# Reading a basic, greasy helical surface

How do you hold a surface that is positively charged in one place and oily in the next? The target is a hemerythrin HHE cation-binding protein from Pseudomonadota. The face in question is mostly helical, with arginines, lysines and histidines set among leucines. Acidic side chains should suit the first group and apolar ones the second, but the two lie so close together that a side chain chosen for one may disturb the other.

The structures and the effects described here are all computed: each effect rests on how a structure prediction model rates the interface, and nothing has been measured.

Target: MKRSPVLLTLSREHHRALVLALRIARCHDGAGQAALRHSVPRIFRDELVPHFQEEEQGVLPQLVMAGESALVQRTLEEHRQMRDLVARLESGDLSSLKPFAILLKAHIQFEERELFATAQAVLPSHYLDQHD

Starting binder: EEEEEEEEEEDEEEFREMIEIFRERIGNMAEMARELAEEGDEENLEAALEFLIELLEDMLEVIREHRRRRRR

Backbone model:
């Protein structure tokens, strides 16, 4: 199955996010968690927020137009949930680190296995073949 | 001790899951690269190969870090 340039760029960003999720999940010591409290919101703002915005402004509206509103609503809800968890982390709630990692990993798997697969199958080639 | 054993079990499960995810993504990217090469799409082939290299390097580092954690 061919994955278009638009989706390939997003998928590469997913890989970087998976590496982050693993780093969080395997961190058990207080010093490491304190470092993640500062680095995770920075990475989220610099890398994940622009990634979510690209999806929300590009592929997700296309999927709504193609009749896939349920997949889009799940994507948006998970984006919202991750924004909430990072806000809690920024306020000092370290207990949000592990839930964030779990959600991030599950979200990426959902997007790769269901959202992007559906996008490749149902969206017009002129959209999918454009480059950013 | 019991907390430490629970953390080790969680780490082993996370390792196995991440390796499975890396394997899946590497396989998909290798198949995509093969298809792009057949189509003569050089620009996207280059991007796919660059991504595949990154996946392989990161998977190797995950394996190396996991081995270090077990030996500590």
């Amino acid at each position: 199955m061919k994955r278009s340039p638009v989706l390939l760029t997003l998928s590469r960003e997913h890989h970087r996010a998976l590496v982050l999720a693993l780093r969080i999940a395997r961190c058990h010591d207080g010093a490491g968690q304190a470092a993640l409290r500062h680095s995770v919101p920075r990475i989220f703002r610099d890398e994940l927020v622009p990634h979510f915005q690209e999806e929300e402004q590009g592929v997700l509206p296309q999927l709504v137009m193609a009749g896939e509103s349920a997949l889009v609503q799940r994507t948006l809800e998970e984006h919202r949930q991750m924004r909430d968890l990072v806000a809690r982390l920024e306020s000092g709630d370290l207990s949000s680190l592990k839930p964030f990692a779990i959600l991030l990993k599950a979200h990426i798997q959902f997007e790769e296995r269901e959202l992007f697969a559906t996008a490749q199958a149902v969206l017009p080639s002129h959209y999918l073949d454009q480059h950013d | 001790e019991e907390e430490e054993e629970e953390e080790e079990e969680e780490d082993e499960e996370e390792f196995r899951e991440m390796i499975e995810i890396f394997r899946e993504r590497i396989g998909n990217m290798a198949e995509m690269a093969r298809e792009l090469a057949e189509e003569g799409d050089e620009e996207n082939l280059e991007a796919a190969l660059e991504f595949l290299i990154e996946l392989l390097e990161d998977m190797l580092e995950v394996i190396r870090e996991h081995r270090r954690r077990r030996r500590r």

The binder residues discussed below lie in its first helix up to number 39, and in its second from 44 onward. Each mutant is built on the incumbent, the best design so far. A mutant that comes out ahead takes its place; otherwise its replacements are dropped.

## The middle of both helices

What happens if the middle is rebuilt with Glu14Tyr/Ile21Glu/Phe51Trp? Predicted binding is greatly reduced. In the incumbent, Glu14 forms a salt bridge with the target's Lys105, Ile21 lies against Lys105 and Gln109, and Phe51 covers Leu8, Ser11, Arg12 and His15. The mutant's side chains cannot be placed reliably, so its new contacts stay unknown. Losing the negative charge at 14 may contribute.

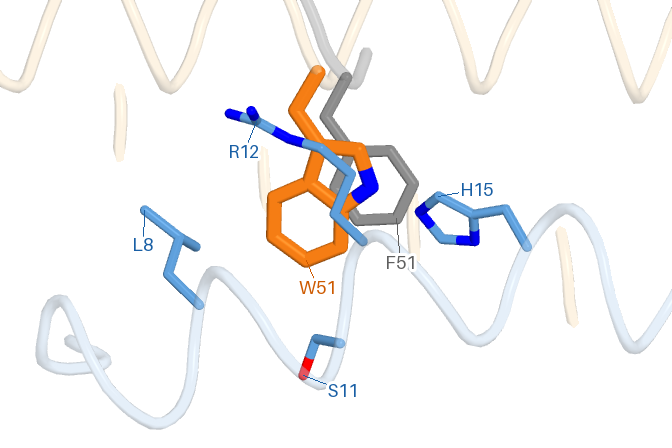
Close-up of Phe51Trp, with the old side chain gray, the new one orange and target residues Leu8, Ser11, Arg12 and His15 blue. These views use one predicted model apiece and draw its polar contacts as dashes; some don't hold up in repeat predictions, and the text doesn't count them.

Can uncharged side chains do the work of acids here, as in Glu17Gln/Ala48Gly/Glu54Tyr? This mutant falls far behind in the prediction. Glu17 pairs with the target's Lys105 and Glu54 with its Arg12, while Ala48 only grazes Leu8. No dependable arrangement is predicted for the replacements. A likely factor is that glutamine and tyrosine carry no charge to offer those basic partners.

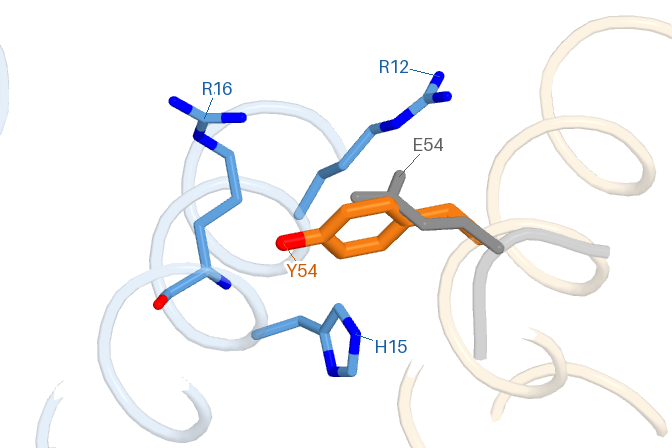
Close-up of Glu54Tyr laid onto the earlier design's pose, with target residues Arg12, His15 and Arg16.

How does the backbone take Met18Pro/Ala48Pro/Leu55Ile? The combination is predicted to be severely damaging. Met18 normally rests on the target's Leu18 and Leu22, and Leu55 on its His15; the model gives no trustworthy position for their successors. Proline fits poorly inside a helix, and this mutant has one in each, which probably matters more than the mild change at 55.

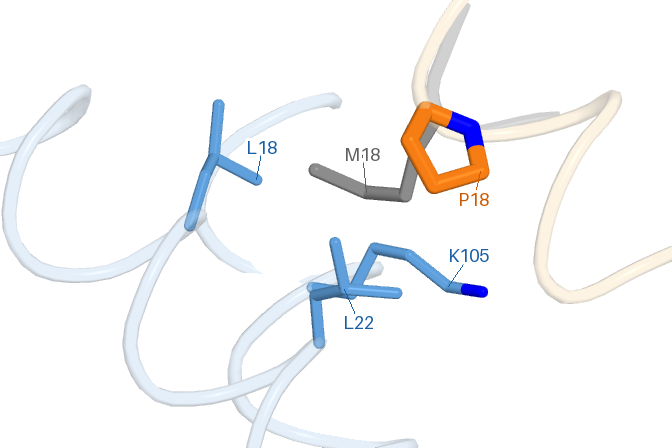
Close-up of Met18Pro laid onto the earlier design's pose, with target residues Leu18, Leu22 and Lys105.

## The outer ends of the interface

What do Glu7Arg/Asn44Leu do, one near the start of each helix? Predicted binding is improved, and both replacements are carried forward in the new incumbent. Residue 7 stays against the target's His28 despite its reversed charge. At 44, asparagine made only slight contact with Pro5 and Leu8, whereas leucine sits firmly against Arg3 and Pro5. Apolar leucine plausibly suits the proline better. Glu39 also gains a salt bridge with Arg3, and Asp58 a contact with Val19.

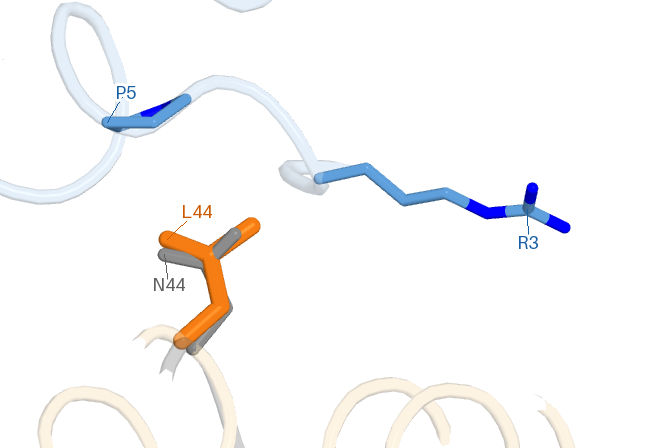
Close-up of Asn44Leu, with target residues Arg3 and Pro5.

Two methionines sit near the end of helix 1: what if they become Met29Tyr/Met32Ala? The mutant comes out far behind in the prediction. Met29 touches the target's Leu8 and Met32 its Lys2, but the new contacts cannot be read with confidence. Alanine is much smaller than methionine, so lost cover at 32 is one possible cause; the pair does not show which replacement does the harm.

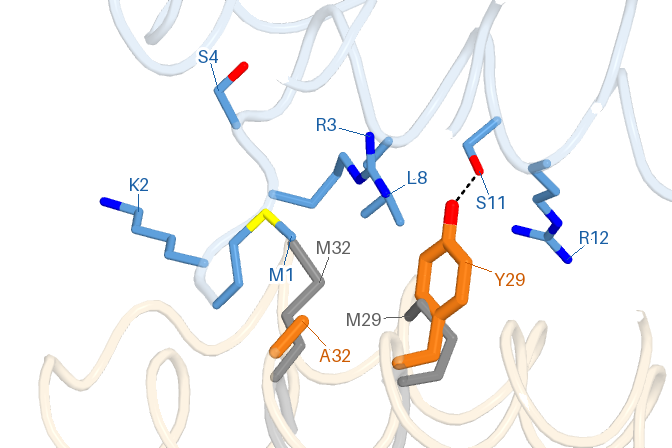
Close-up of Met29Tyr and Met32Ala, with target residues Met1, Lys2, Arg3, Ser4, Leu8, Ser11 and Arg12.

Does the acidic pair nearby need to be acidic, or will Glu35Arg/Glu39Pro serve? Predicted binding is reduced. Both glutamates form salt bridges with the target's Arg3, and neither successor keeps a lasting contact with the target. An arginine at 35 would probably be repelled by Arg3. Elsewhere Arg25 gains contact with Leu18, while Asp58 loses Val19.

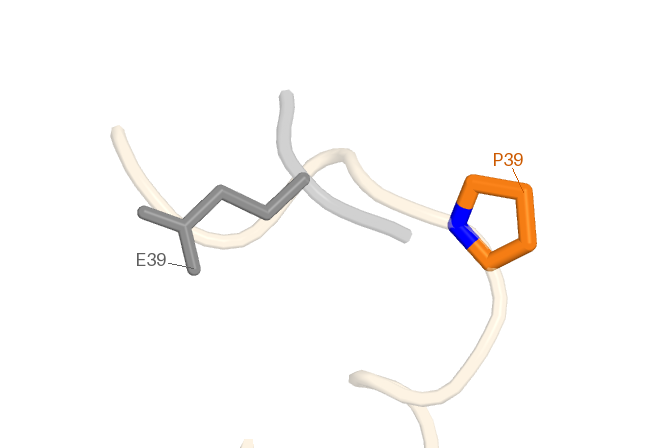
Close-up of Glu39Pro with the old binder laid onto the new pose; no target residue is close enough to be drawn.

What if tyrosine returns at 29, Met32 is left alone, and helix 2 changes too, giving Met29Tyr/Ala47Arg/His66Gln? This mutant comes out ahead in the prediction, and all three replacements join the incumbent. Tyr29 keeps the target's Leu8 and adds a hydrogen bond to Ser11. Ala47 did little, but Arg47 lies along Pro5 and Leu8, hydrogen-bonds to Thr9 and the backbone of Pro5, and forms a salt bridge with Asp132. Gln66 hydrogen-bonds to Arg26, where His66 made only slight contact. The added polar and charged partners offer a reasonable explanation, though the three are not separated.

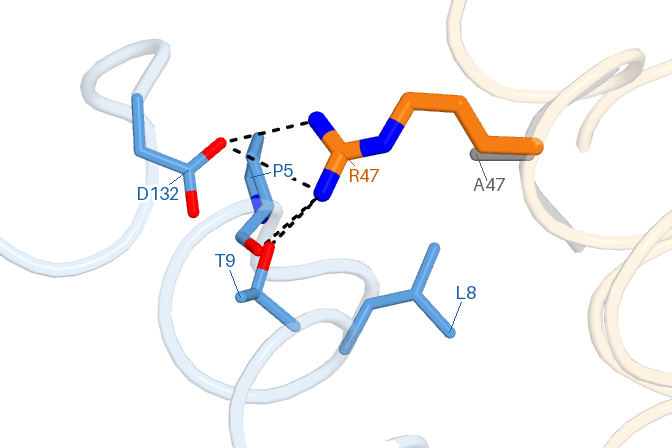
Close-up of Ala47Arg, with target residues Pro5, Leu8, Thr9 and Asp132.

## From the far end of helix 2 to the central arginine

Would an aromatic ring on helix 1 and an acid on helix 2 help, as in Glu17Tyr/Val62Glu? The pair is predicted to be highly damaging. The binder settles in a different pose: Tyr17 leaves Lys105 for the target's Leu22 and Arg23, and Glu62 has no stable contact where Val62 met Leu22. A charged side chain is a poor match for that leucine, which may be part of the trouble.

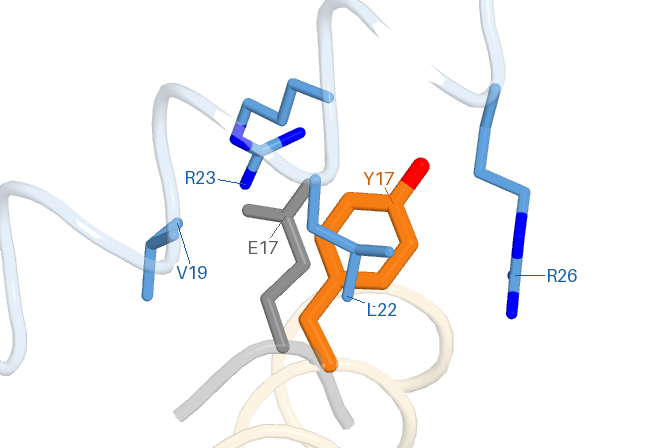
Close-up of Glu17Tyr with the old binder laid onto the new pose, and target residues Val19, Leu22, Arg23 and Arg26.

How much rests on the binder's Arg25, if the mutant is Arg25Met/Ala30Ser/Phe51Glu? Predicted binding is greatly reduced. Arg25 hydrogen-bonds to the target's Ser11, side chain and backbone, and forms a salt bridge with Glu112. Met25 touches His14, His15 and Glu112 but, being uncharged, cannot replace that salt bridge, a plausible cause of loss. Glu51 keeps only Arg12 of Phe51's four contacts, and residue 30 faces no target residue before or after.

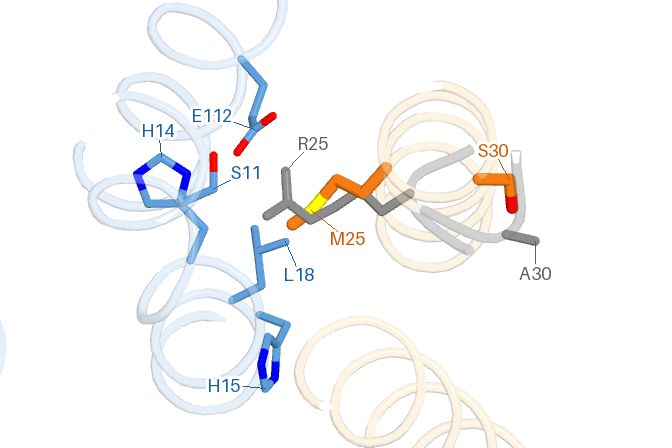
Close-up of Arg25Met and Ala30Ser, with target residues Ser11, His14, His15, Leu18 and Glu112.

Do more aromatics improve the fit, as in Tyr29Trp/Glu54Phe/Glu65Tyr? The mutant drops far behind in the prediction. It gives up a tyrosine bonded to the target's Ser11, a glutamate paired with Arg12, and another glutamate resting on Arg26. The model does not settle where the new rings go. Removing two negative charges beside arginines is a likely cost.

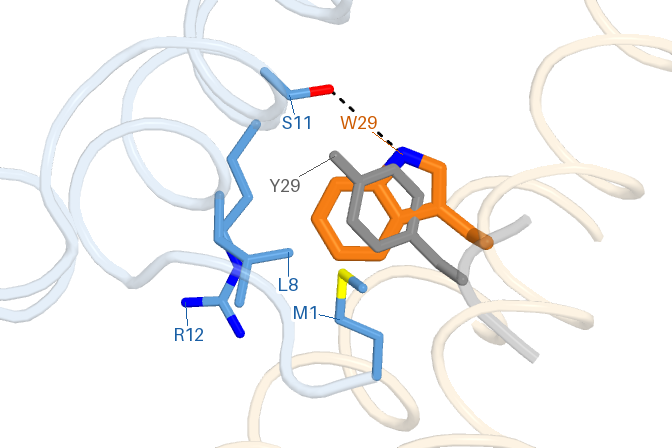
Close-up of Tyr29Trp, with target residues Met1, Leu8, Ser11 and Arg12.

## The acidic positions and their neighbours

How exact must the acids be? Consider Asp11Asn/Met18Glu/Glu35Asp. Together they are predicted to be very damaging, and the pose shifts. Asn11 loses the hydrogen bond to the target's His28, Glu18 scarcely meets His15 and Val19 where Met18 covered Leu18 and Leu22, and Asp35 no longer reaches Arg3. Placing a charge at 18, opposite leucines, is a plausible problem.

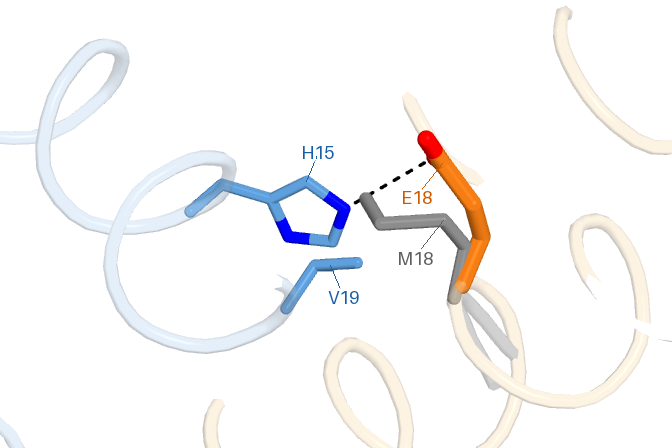
Close-up of Met18Glu with the old binder laid onto the new pose, and target residues His15 and Val19.

And if the acids go altogether, in Asp11Thr/Ile21Thr/Glu35Tyr? Predicted binding is again greatly reduced. The incumbent's hydrogen bond to the target's His28, its apolar contact with Lys105 and Gln109, and its salt bridge with Arg3 are all put at stake, and no reliable contacts replace them in the model. The loss of two negative charges may well weigh here.

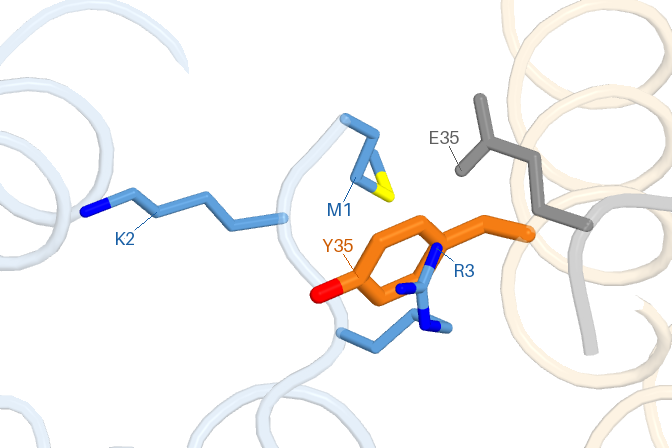
Close-up of Glu35Tyr laid onto the earlier design's pose, with target residues Met1, Lys2 and Arg3.

Can the second helix accept a reversed charge, in Phe51Met/Glu54Arg/Glu65Asn? The prediction puts this mutant far behind. Met51 keeps the target's Arg12 and His15 but loses Leu8 and Ser11. Arg54 just brushes His15, its salt bridge with Arg12 gone, and Asn65 hardly meets Arg26. Like charges repel, so arginine at 54 is a probable liability near Arg12. Glu14 also loses Lys105.

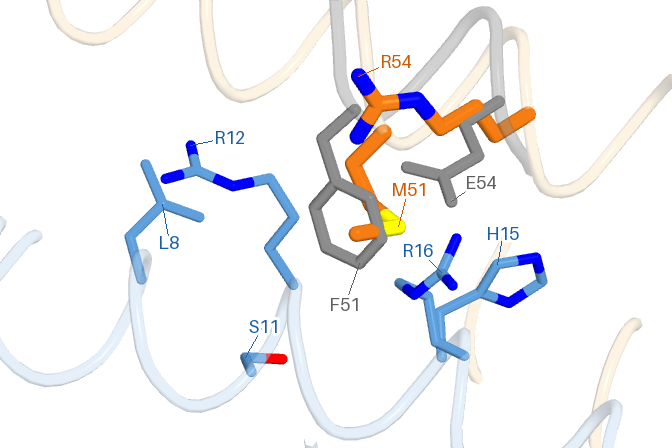
Close-up of Phe51Met and Glu54Arg, with target residues Leu8, Ser11, Arg12, His15 and Arg16.

## The shared centre

What if the greasy centre turns smaller and more polar, with Ile21Gln/Phe51Glu/Leu55Ala? Predicted binding suffers a large reduction. Ile21 had lain against the target's Lys105 and Gln109, Phe51 across Leu8 to His15, and Leu55 on His15. The new side chains have no dependable placement. Less apolar surface is one plausible reason, though the three effects cannot be separated.

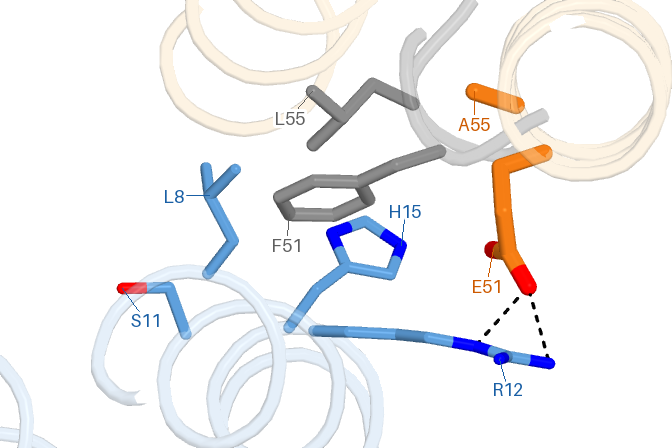
Close-up of Phe51Glu and Leu55Ala, with target residues Leu8, Ser11, Arg12 and His15.

Does methionine at 25 fare differently in other company, as Arg25Met/Glu50Asp/Phe51Met? It does not: the mutant is far behind in the prediction. Met25 keeps contact with the target's Glu112 but loses the salt bridge and both bonds to Ser11. Asp50, one carbon shorter than glutamate, makes only slight contact with Arg12, and Met51 retains Leu8 and Arg12. The lost charge at 25 again looks costly.

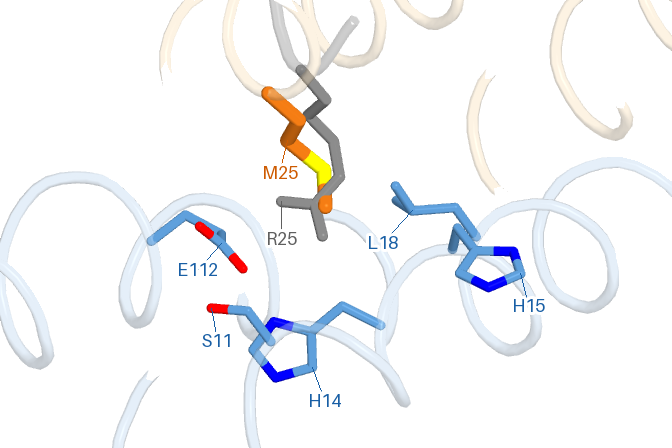
Close-up of Arg25Met, with target residues Ser11, His14, His15, Leu18 and Glu112.

Will a branched apolar side chain do at 18 if two acids also leave, in Glu14Asn/Met18Ile/Glu39Leu? The set is predicted to be strongly damaging. Ile18 holds the target's Leu22 but not Leu18; Asn14 has only a faint contact with Ala25, and Leu39 has none that lasts. Salt bridges to Lys105 and Arg3 disappear, as neutral side chains would suggest, and Arg47 also loses Asp132.

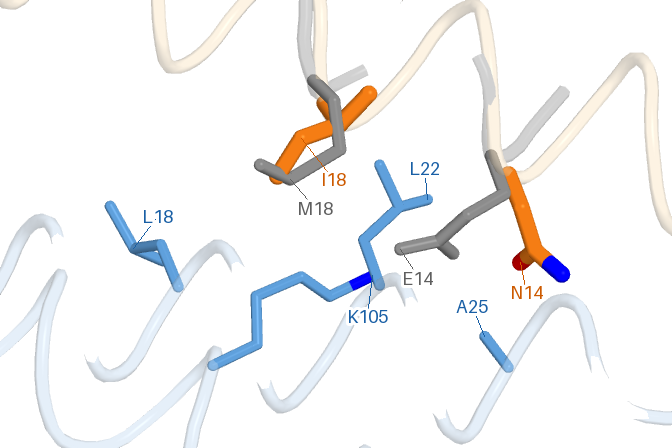
Close-up of Met18Ile and Glu14Asn, with target residues Leu18, Leu22, Ala25 and Lys105.

What does a single hydroxyl contribute, when Tyr29Phe comes with Ile21Ala/Glu24Asn? Predicted binding is greatly reduced. Phe29 still touches the target's Leu8 but, lacking the hydroxyl, loses the bond to Ser11. Ala21 and Asn24 make no lasting contact, so Lys105, Gln109 and Arg113 lose partners as well. The hydroxyl may matter, but this mutant cannot isolate it.

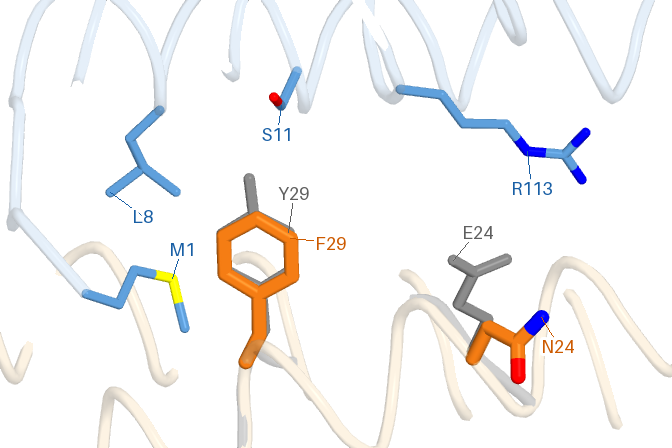
Close-up of Tyr29Phe and Glu24Asn, with target residues Met1, Leu8, Ser11 and Arg113.

Finally, can the second helix be re-tailored with apolar side chains alone, in Phe51Ala/Leu55Val/Val62Leu? Predicted binding is improved, and all three replacements enter the incumbent. Ala51 keeps only the target's Arg12, Val55 stays on His15, and Leu62 holds Leu22 and adds Arg26. The larger side chain at 62 may help, but the contacts do not explain why giving up most of Phe51's is tolerated. Arg25 gains His15 and Leu18, and the backbone of Asp11 now hydrogen-bonds to Arg26.

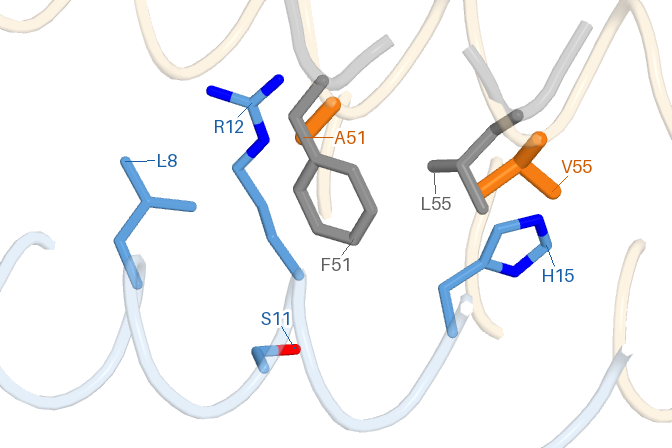
Close-up of Phe51Ala and Leu55Val, with target residues Leu8, Ser11, Arg12 and His15.

This last incumbent is the overall best, predicted to be far ahead of the starting binder. It carries Glu7Arg, Met29Tyr, Asn44Leu, Ala47Arg, Phe51Ala, Leu55Val, Val62Leu and His66Gln.

Final binder: EEEEEEREEEDEEEFREMIEIFRERIGNYAEMARELAEEGDEELLERALEALIEVLEDMLELIREQRRRRRR

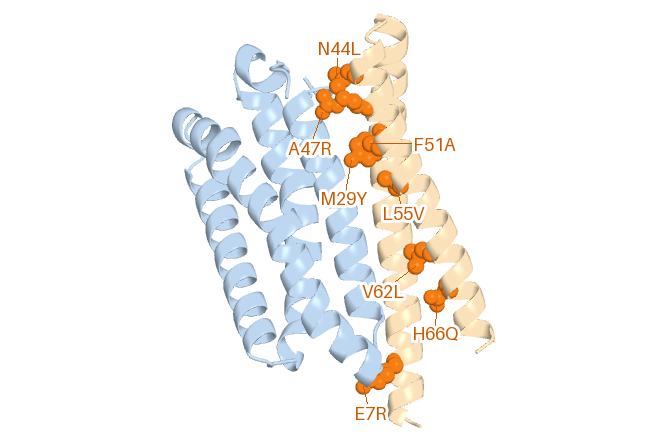
The whole final complex, target pale blue and binder pale orange, with the side chains that differ from the start as orange spheres.

## What this target wants from a binder

The predictions favor acids facing the target's basic residues: Glu14 and Glu17 at Lys105, Glu24 at Arg113, Glu35 and Glu39 at Arg3, Glu50 and Glu54 at Arg12. Every mutant that alters one of these falls behind, even with aspartate at 35 or 50, though always alongside other replacements. Asp11, near His28 and Arg26, follows the same pattern.

Positive charge is favored where it has a partner. Arg25 answers Glu112 and Ser11, and methionine there loses twice; Arg47 answers Asp132. Near Arg3 or Arg12, added positive charge is best avoided.

Apolar contacts need the right shape. The predictions favor methionine at 18 and isoleucine at 21, leucine at 44 near Pro5, and valine at 55 on His15. At 62, leucine is in a winning set and glutamate in a losing one. At 51, alanine succeeds in company where tryptophan, methionine and glutamate do not, so more contact is not always better. Tyrosine at 29 joins ring and hydroxyl, yet it also appears in one losing mutant, so its neighbours count.

Proline within the helices is best avoided. Since every mutant combines replacements, these remain preferences of the predictions, not proven effects of single residues.